The starting design is an 88-residue minibinder, modelled with its three-stranded sheet lying against strands and loops of the sporulation protein YabP.

Target sequence: MEEKNVQKYGHTVMLRDRSIMSITGVLDVLAFDEEMVVLDTEQGMLTMKGIDLHVQRLDLERQELELEGELESLVYSNSHSYGRDGGSLLSKLFK

Starting design: SERLRRIVREIFEAVKRGEPRYFFDALLGIKSEREAERAERELERLIEELAREEGFKRYRYMILMVWDKDEEAYRLKVSLRRLDKPPR

At the centre, the binder's Phe23, Met62, Leu64, Lys77 and Ser79 gather around target Phe32. Binder Arg21 and Arg81 form salt bridges with the target's acidic run of Asp33, Glu34 and Glu35, while binder Val66 rests on target Leu58 and Leu60. All structures described here, and all gains, losses and neutral results, are computed estimates rather than measurements. Each variant is made from and compared with the reference, the best design up to that point.

The first variant carries R81H. In the binder's third strand, Arg81 lies against target Asp33 and Glu34 and forms salt bridges with Glu34 and Glu35. The change is predicted to boost binding, and the variant becomes the reference. His81 rests on Glu34 and hydrogen bonds to it, the pose shifts, and binder Met62 now reaches target His54. The shorter side chain may let the sheet settle in a way that outweighs the lost salt bridges.

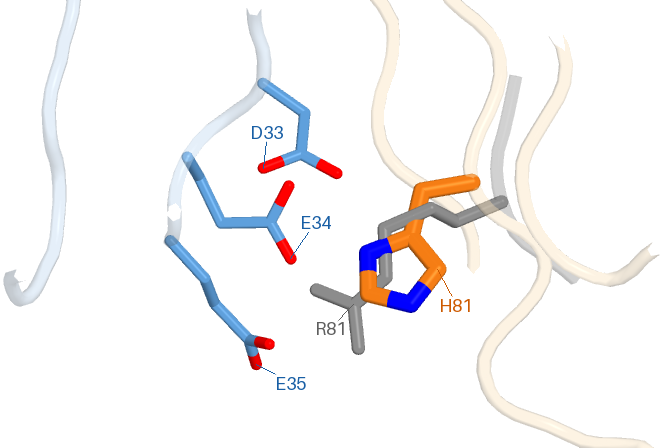
R81H, with the old side chain in gray, the new one in orange, and target Asp33, Glu34 and Glu35 in blue. These views use one predicted model apiece and draw its polar contacts as dashes; the text goes by what most predictions agree on, which may be fewer bonds.

K77E reverses a charge on the same strand. Binder Lys77 pairs with target Asp28, hydrogen bonds to the backbone of Val29 and lies along Phe32. Predicted affinity falls sharply, and the variant cannot be placed on the target with confidence. Glutamate cannot donate that hydrogen bond and would probably repel Asp28, which already has binder Asp25 nearby.

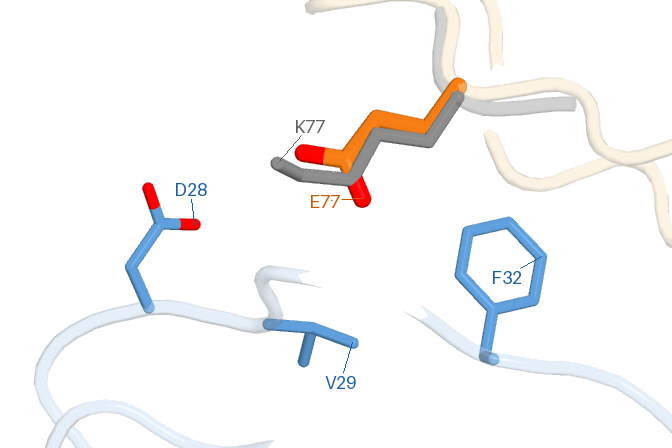
K77E, laid onto the reference pose, with target Asp28, Val29 and Phe32.

In the binder's first strand, F23E replaces a ring that sits against target Ala31 and Phe32. The result is a large predicted loss. No reliable pose emerges, but a likely cause is the cost of burying a carboxylate against a nonpolar patch bordered by acidic residues.

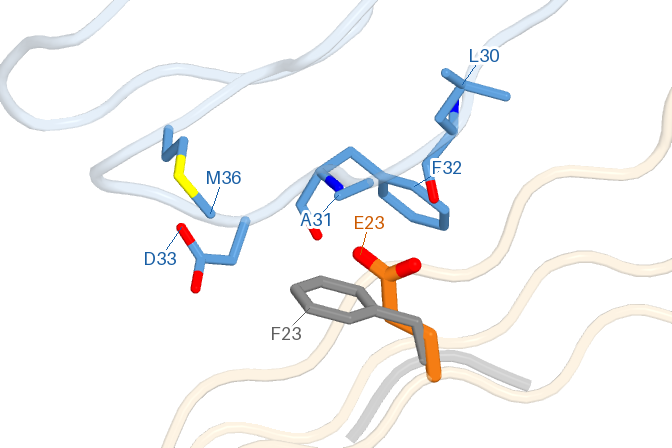
F23E, laid onto the reference pose, with target Leu30 through Asp33 and Met36.

R60K exchanges one positive residue for another in the second strand, where binder Arg60 touches target Glu34 and forms a salt bridge with Asp52. Predicted affinity is essentially unchanged, so the reference stands. Lys60 keeps the Glu34 contact without the bridge to Asp52, which suggests that this bridge contributes little.

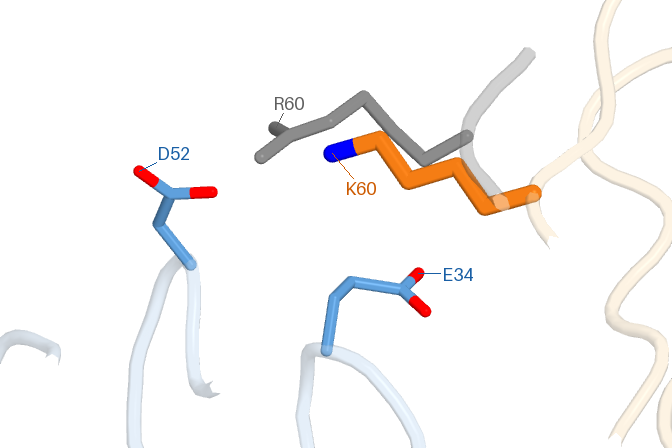
R60K beside target Glu34 and Asp52.

Further along that strand, M62Q alters a methionine in contact with target Phe32, Asp33 and His54. Predicted affinity rises, and M62Q joins R81H in the reference. Gln62 still lies against Phe32 and His54, and it adds hydrogen bonds to the target backbone at Leu53 and Val55. Glutamine has about the reach of methionine, so it plausibly keeps the useful packing while its amide satisfies backbone groups that a thioether serves poorly.

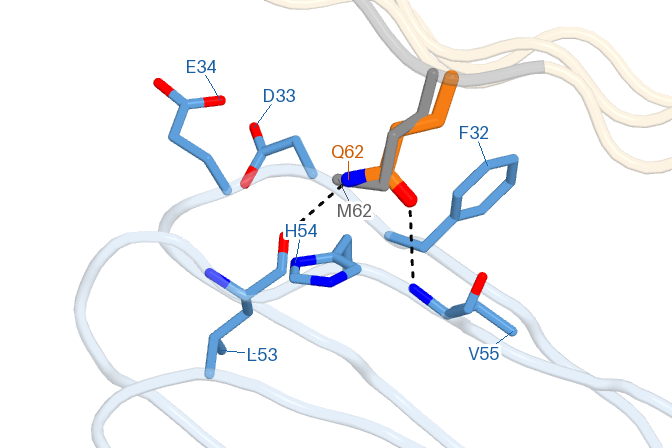
M62Q among target Phe32 through Glu34 and Leu53 through Val55.

Q62F puts an aromatic ring in place of that glutamine, which touches target Phe32 and His54 and bonds to the Leu53 and Val55 backbone. This is predicted to diminish binding greatly. The pose shifts, and Phe62 meets target Phe32, Asp33, Glu34 and His54 with no backbone hydrogen bonds. The loss probably reflects both the missing amide and a rigid ring that fits the space badly.

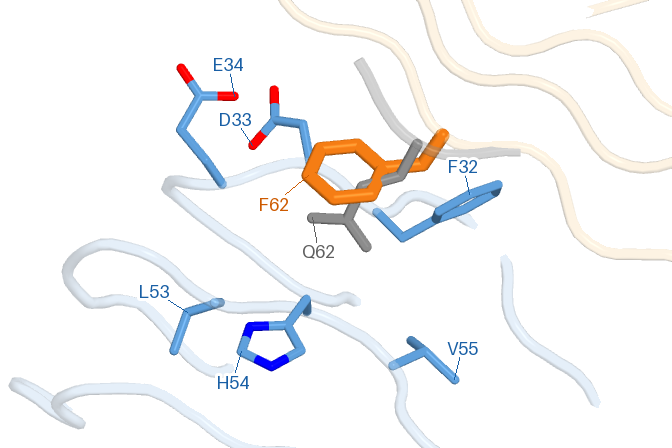
Q62F with nearby target residues, including Phe32, His54 and Val55.

R60N removes the charge from binder Arg60, the neighbour of target Glu34 and salt-bridge partner of Asp52. There is no clear predicted gain or loss, and arginine stays. Asn60 contacts Glu34 and hydrogen bonds to it. As with lysine, the bridge to Asp52 appears dispensable, and here even the positive charge seems optional.

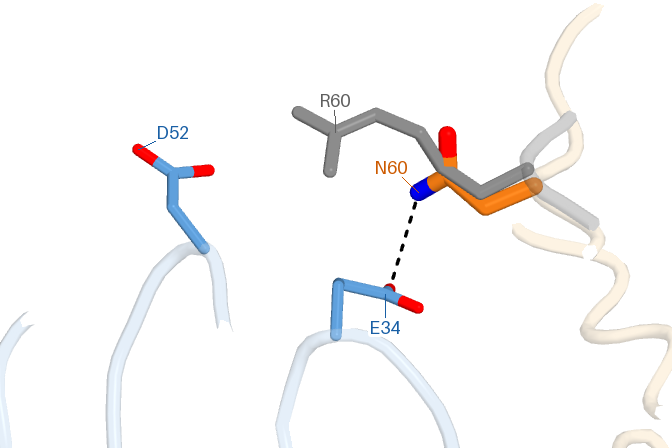
R60N beside target Glu34 and Asp52.

F23P introduces proline into the first strand, where the reference's Phe23 now touches target Ala31, Phe32 and Met36. Predicted affinity is far lower, and the binder's placement becomes uncertain. Proline lacks the backbone NH used in strand pairing, so it may distort the sheet as well as uncover the nonpolar patch.

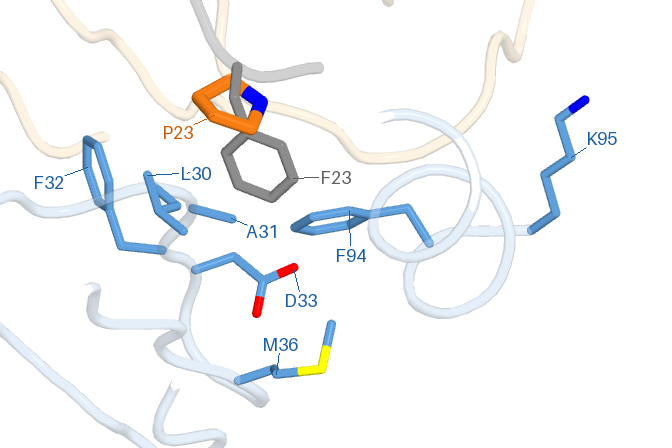
F23P with target residues including Ala31, Phe32, Met36 and Phe94.

K69P places proline in a binder loop, at a lysine that leans on target Glu61. It brings a predicted gain and is carried forward with R81H and M62Q. Pro69 keeps the Glu61 contact and also meets target Leu60. Its ring offers the leucine a nonpolar surface, and its restricted backbone may steady the loop.

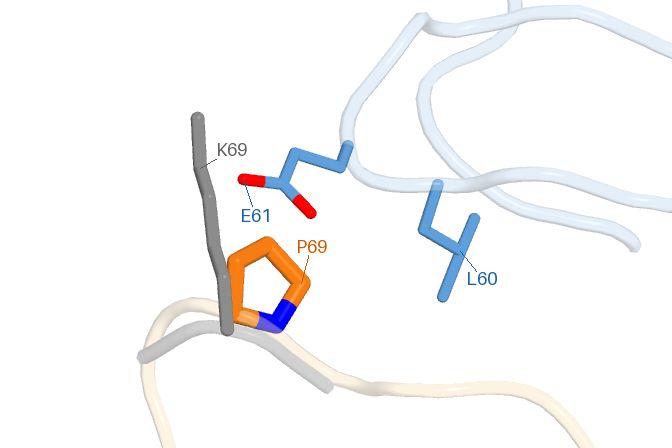
K69P next to target Leu60 and Glu61.

A14E adds a negative charge to the binder's first helix, where Ala14 has no lasting contact with the target. Predicted affinity holds about level, and the change is not kept. Glu14 finds no steady partner either, as expected of a position outside the interface.

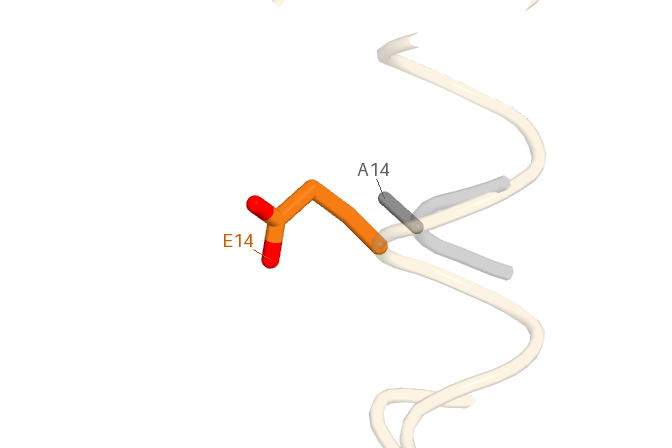
A14E, with no target residue close enough to be drawn.

H81R restores the original arginine in place of binder His81, which touches and hydrogen bonds to target Glu34. Predicted affinity falls. Arg81 regains its salt bridges to target Glu34 and Glu35, but binder Phe23 loses a contact it has in the reference with target Asp33. This agrees with the first variant and suggests that fit matters more here than charge pairing.

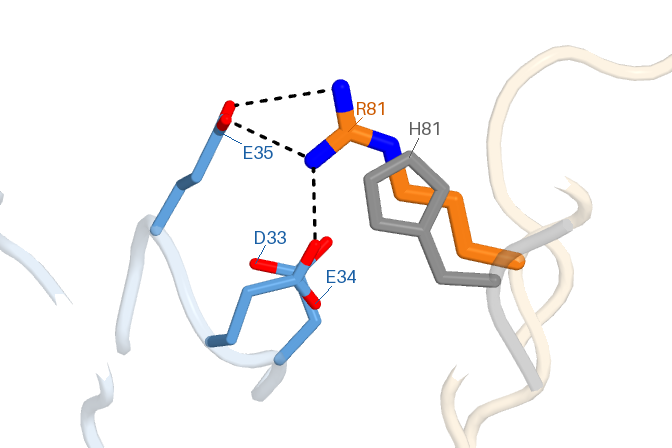
H81R facing target Asp33, Glu34 and Glu35.

F23V shrinks binder Phe23, whose ring in the current reference contacts target Ala31, Phe32, Asp33 and Phe94. The predicted effect on binding is neutral, and phenylalanine remains. Val23 keeps all of those partners except Asp33. Set beside the glutamate and proline results, this implies that a nonpolar residue suited to a strand is enough, with no need for an aromatic ring.

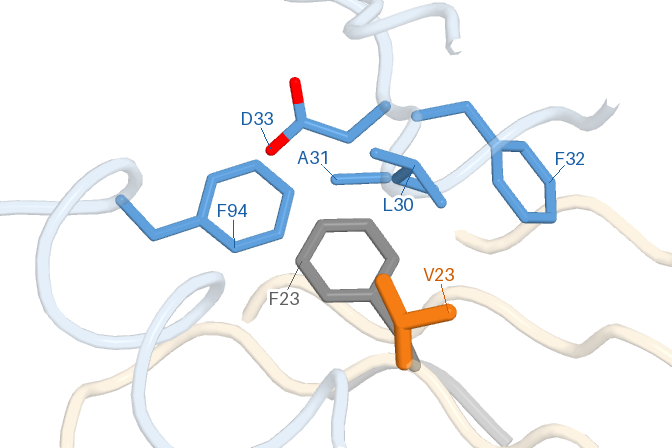
F23V with target Leu30 through Asp33 and Phe94.

Q62N shortens by one methylene the binder side chain that touches target Phe32 and His54 and bonds to the Leu53 and Val55 backbone. The change is predicted to diminish binding. Asn62 retains only the Phe32 contact, so the same amide on a shorter stem apparently cannot reach the target backbone.

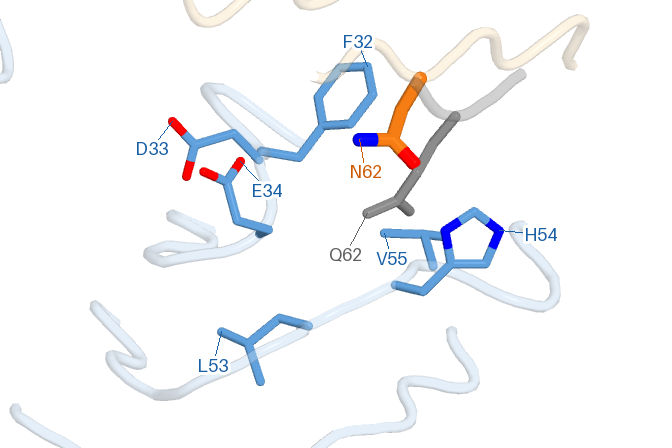
Q62N among target Phe32 through Glu34 and Leu53 through Val55.

H81L substitutes a nonpolar side chain for the binder histidine that hydrogen bonds to target Glu34. A large predicted loss follows. Leu81 lies against target Asp33 and Glu35 instead, binder Arg60 moves its salt bridge from target Asp52 to Glu34, and binder Phe23 loses touch with target Phe94. Leucine probably covers the carboxylates without offering them a polar partner, and the rearranged contacts may add to the cost.

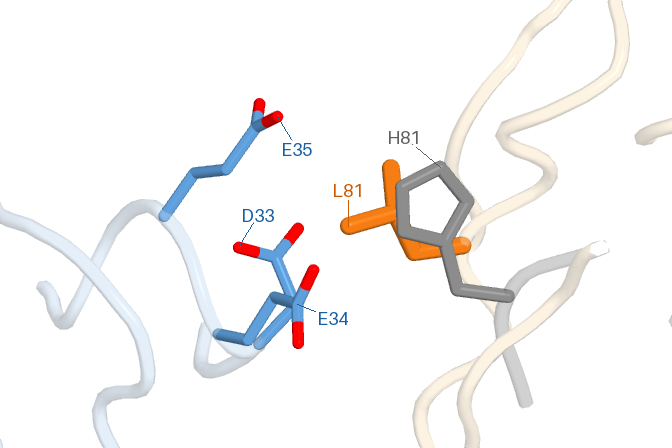
H81L facing target Asp33, Glu34 and Glu35.

Q62M returns methionine to the site where binder Gln62 meets target Phe32 and His54 and the backbone of Leu53 and Val55. Predicted affinity is lower than for the reference. Met62 touches target Phe32, Asp33 and His54 but makes no backbone hydrogen bonds, which supports the view that those bonds account for glutamine's advantage.

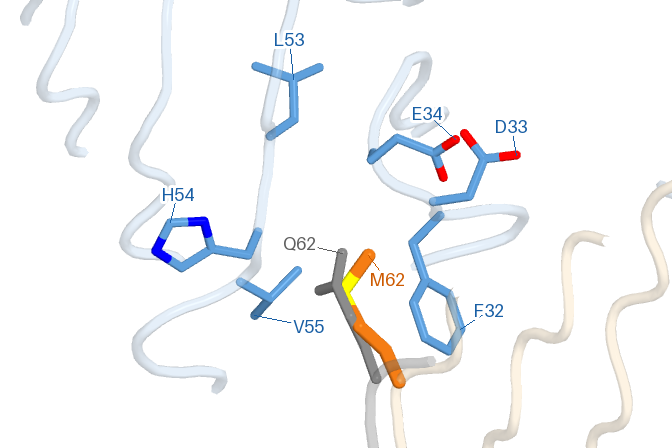
Q62M among target Phe32 through Glu34 and Leu53 through Val55.

Q62F comes up again, now with Pro69 in the binder, replacing the same glutamine contacts with target Phe32, Leu53, His54 and Val55. Predicted affinity falls steeply. This time there is no trustworthy pose from which to read contacts, though excess bulk and lost hydrogen bonding remain the likely explanation.

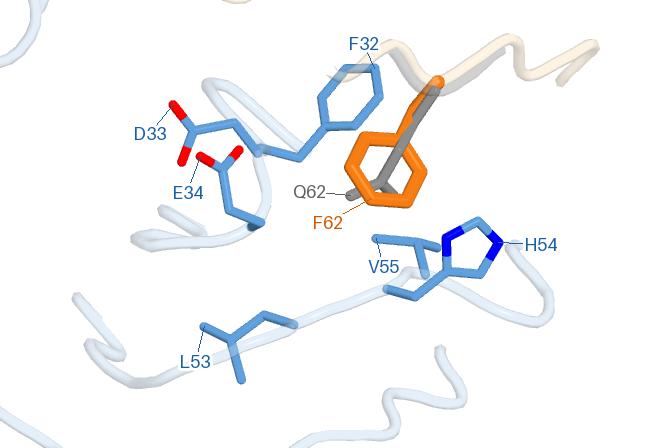
Q62F, laid onto the reference pose, with target Phe32 through Glu34 and Leu53 through Val55.

The best design overall is R81H+M62Q+K69P. Its predicted affinity is far higher than that of the starting design, and its interface is modelled with confidence.

Final design: SERLRRIVREIFEAVKRGEPRYFFDALLGIKSEREAERAERELERLIEELAREEGFKRYRYQILMVWDPDEEAYRLKVSLHRLDKPPR

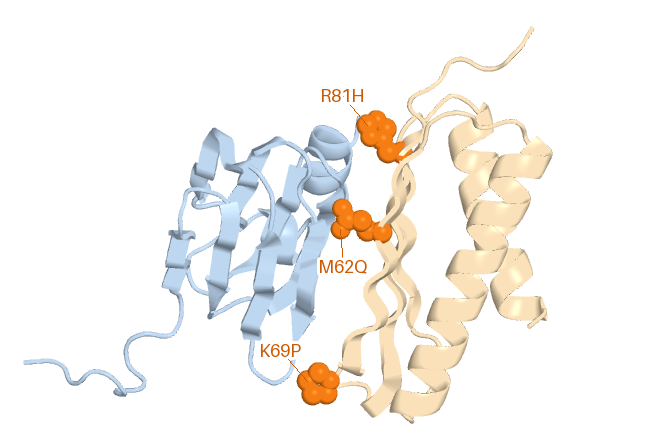
The whole final complex, with the target in pale blue, the binder in pale orange and the side chains of R81H+M62Q+K69P as orange spheres.

Against YabP, the predictions favor a sheet that surrounds target Phe32 and places polar side chains of suitable length around that core. Binder position 62 does best with glutamine, which reaches the target backbone at Leu53 and Val55. Position 23 needs a nonpolar, strand-compatible residue such as phenylalanine or valine against target Ala31 and Phe32. At position 81, histidine bonded to target Glu34 is preferred over arginine despite the acidic surroundings. Lysine suits position 77, facing target Asp28, and proline suits loop position 69, beside target Leu60. Binder Arg21, Leu64, Val66 and Ser79 also line the modelled interface, but no variant tests them. Binder position 60 accepts lysine or asparagine, and position 14 accepts glutamate.

The predictions weigh most heavily against glutamate at binder position 23 or 77, proline at 23, phenylalanine at 62 and leucine at 81. Asparagine or methionine at 62 carries a smaller predicted cost, with the former apparently too short and the latter lacking the amide that bonds to the target backbone.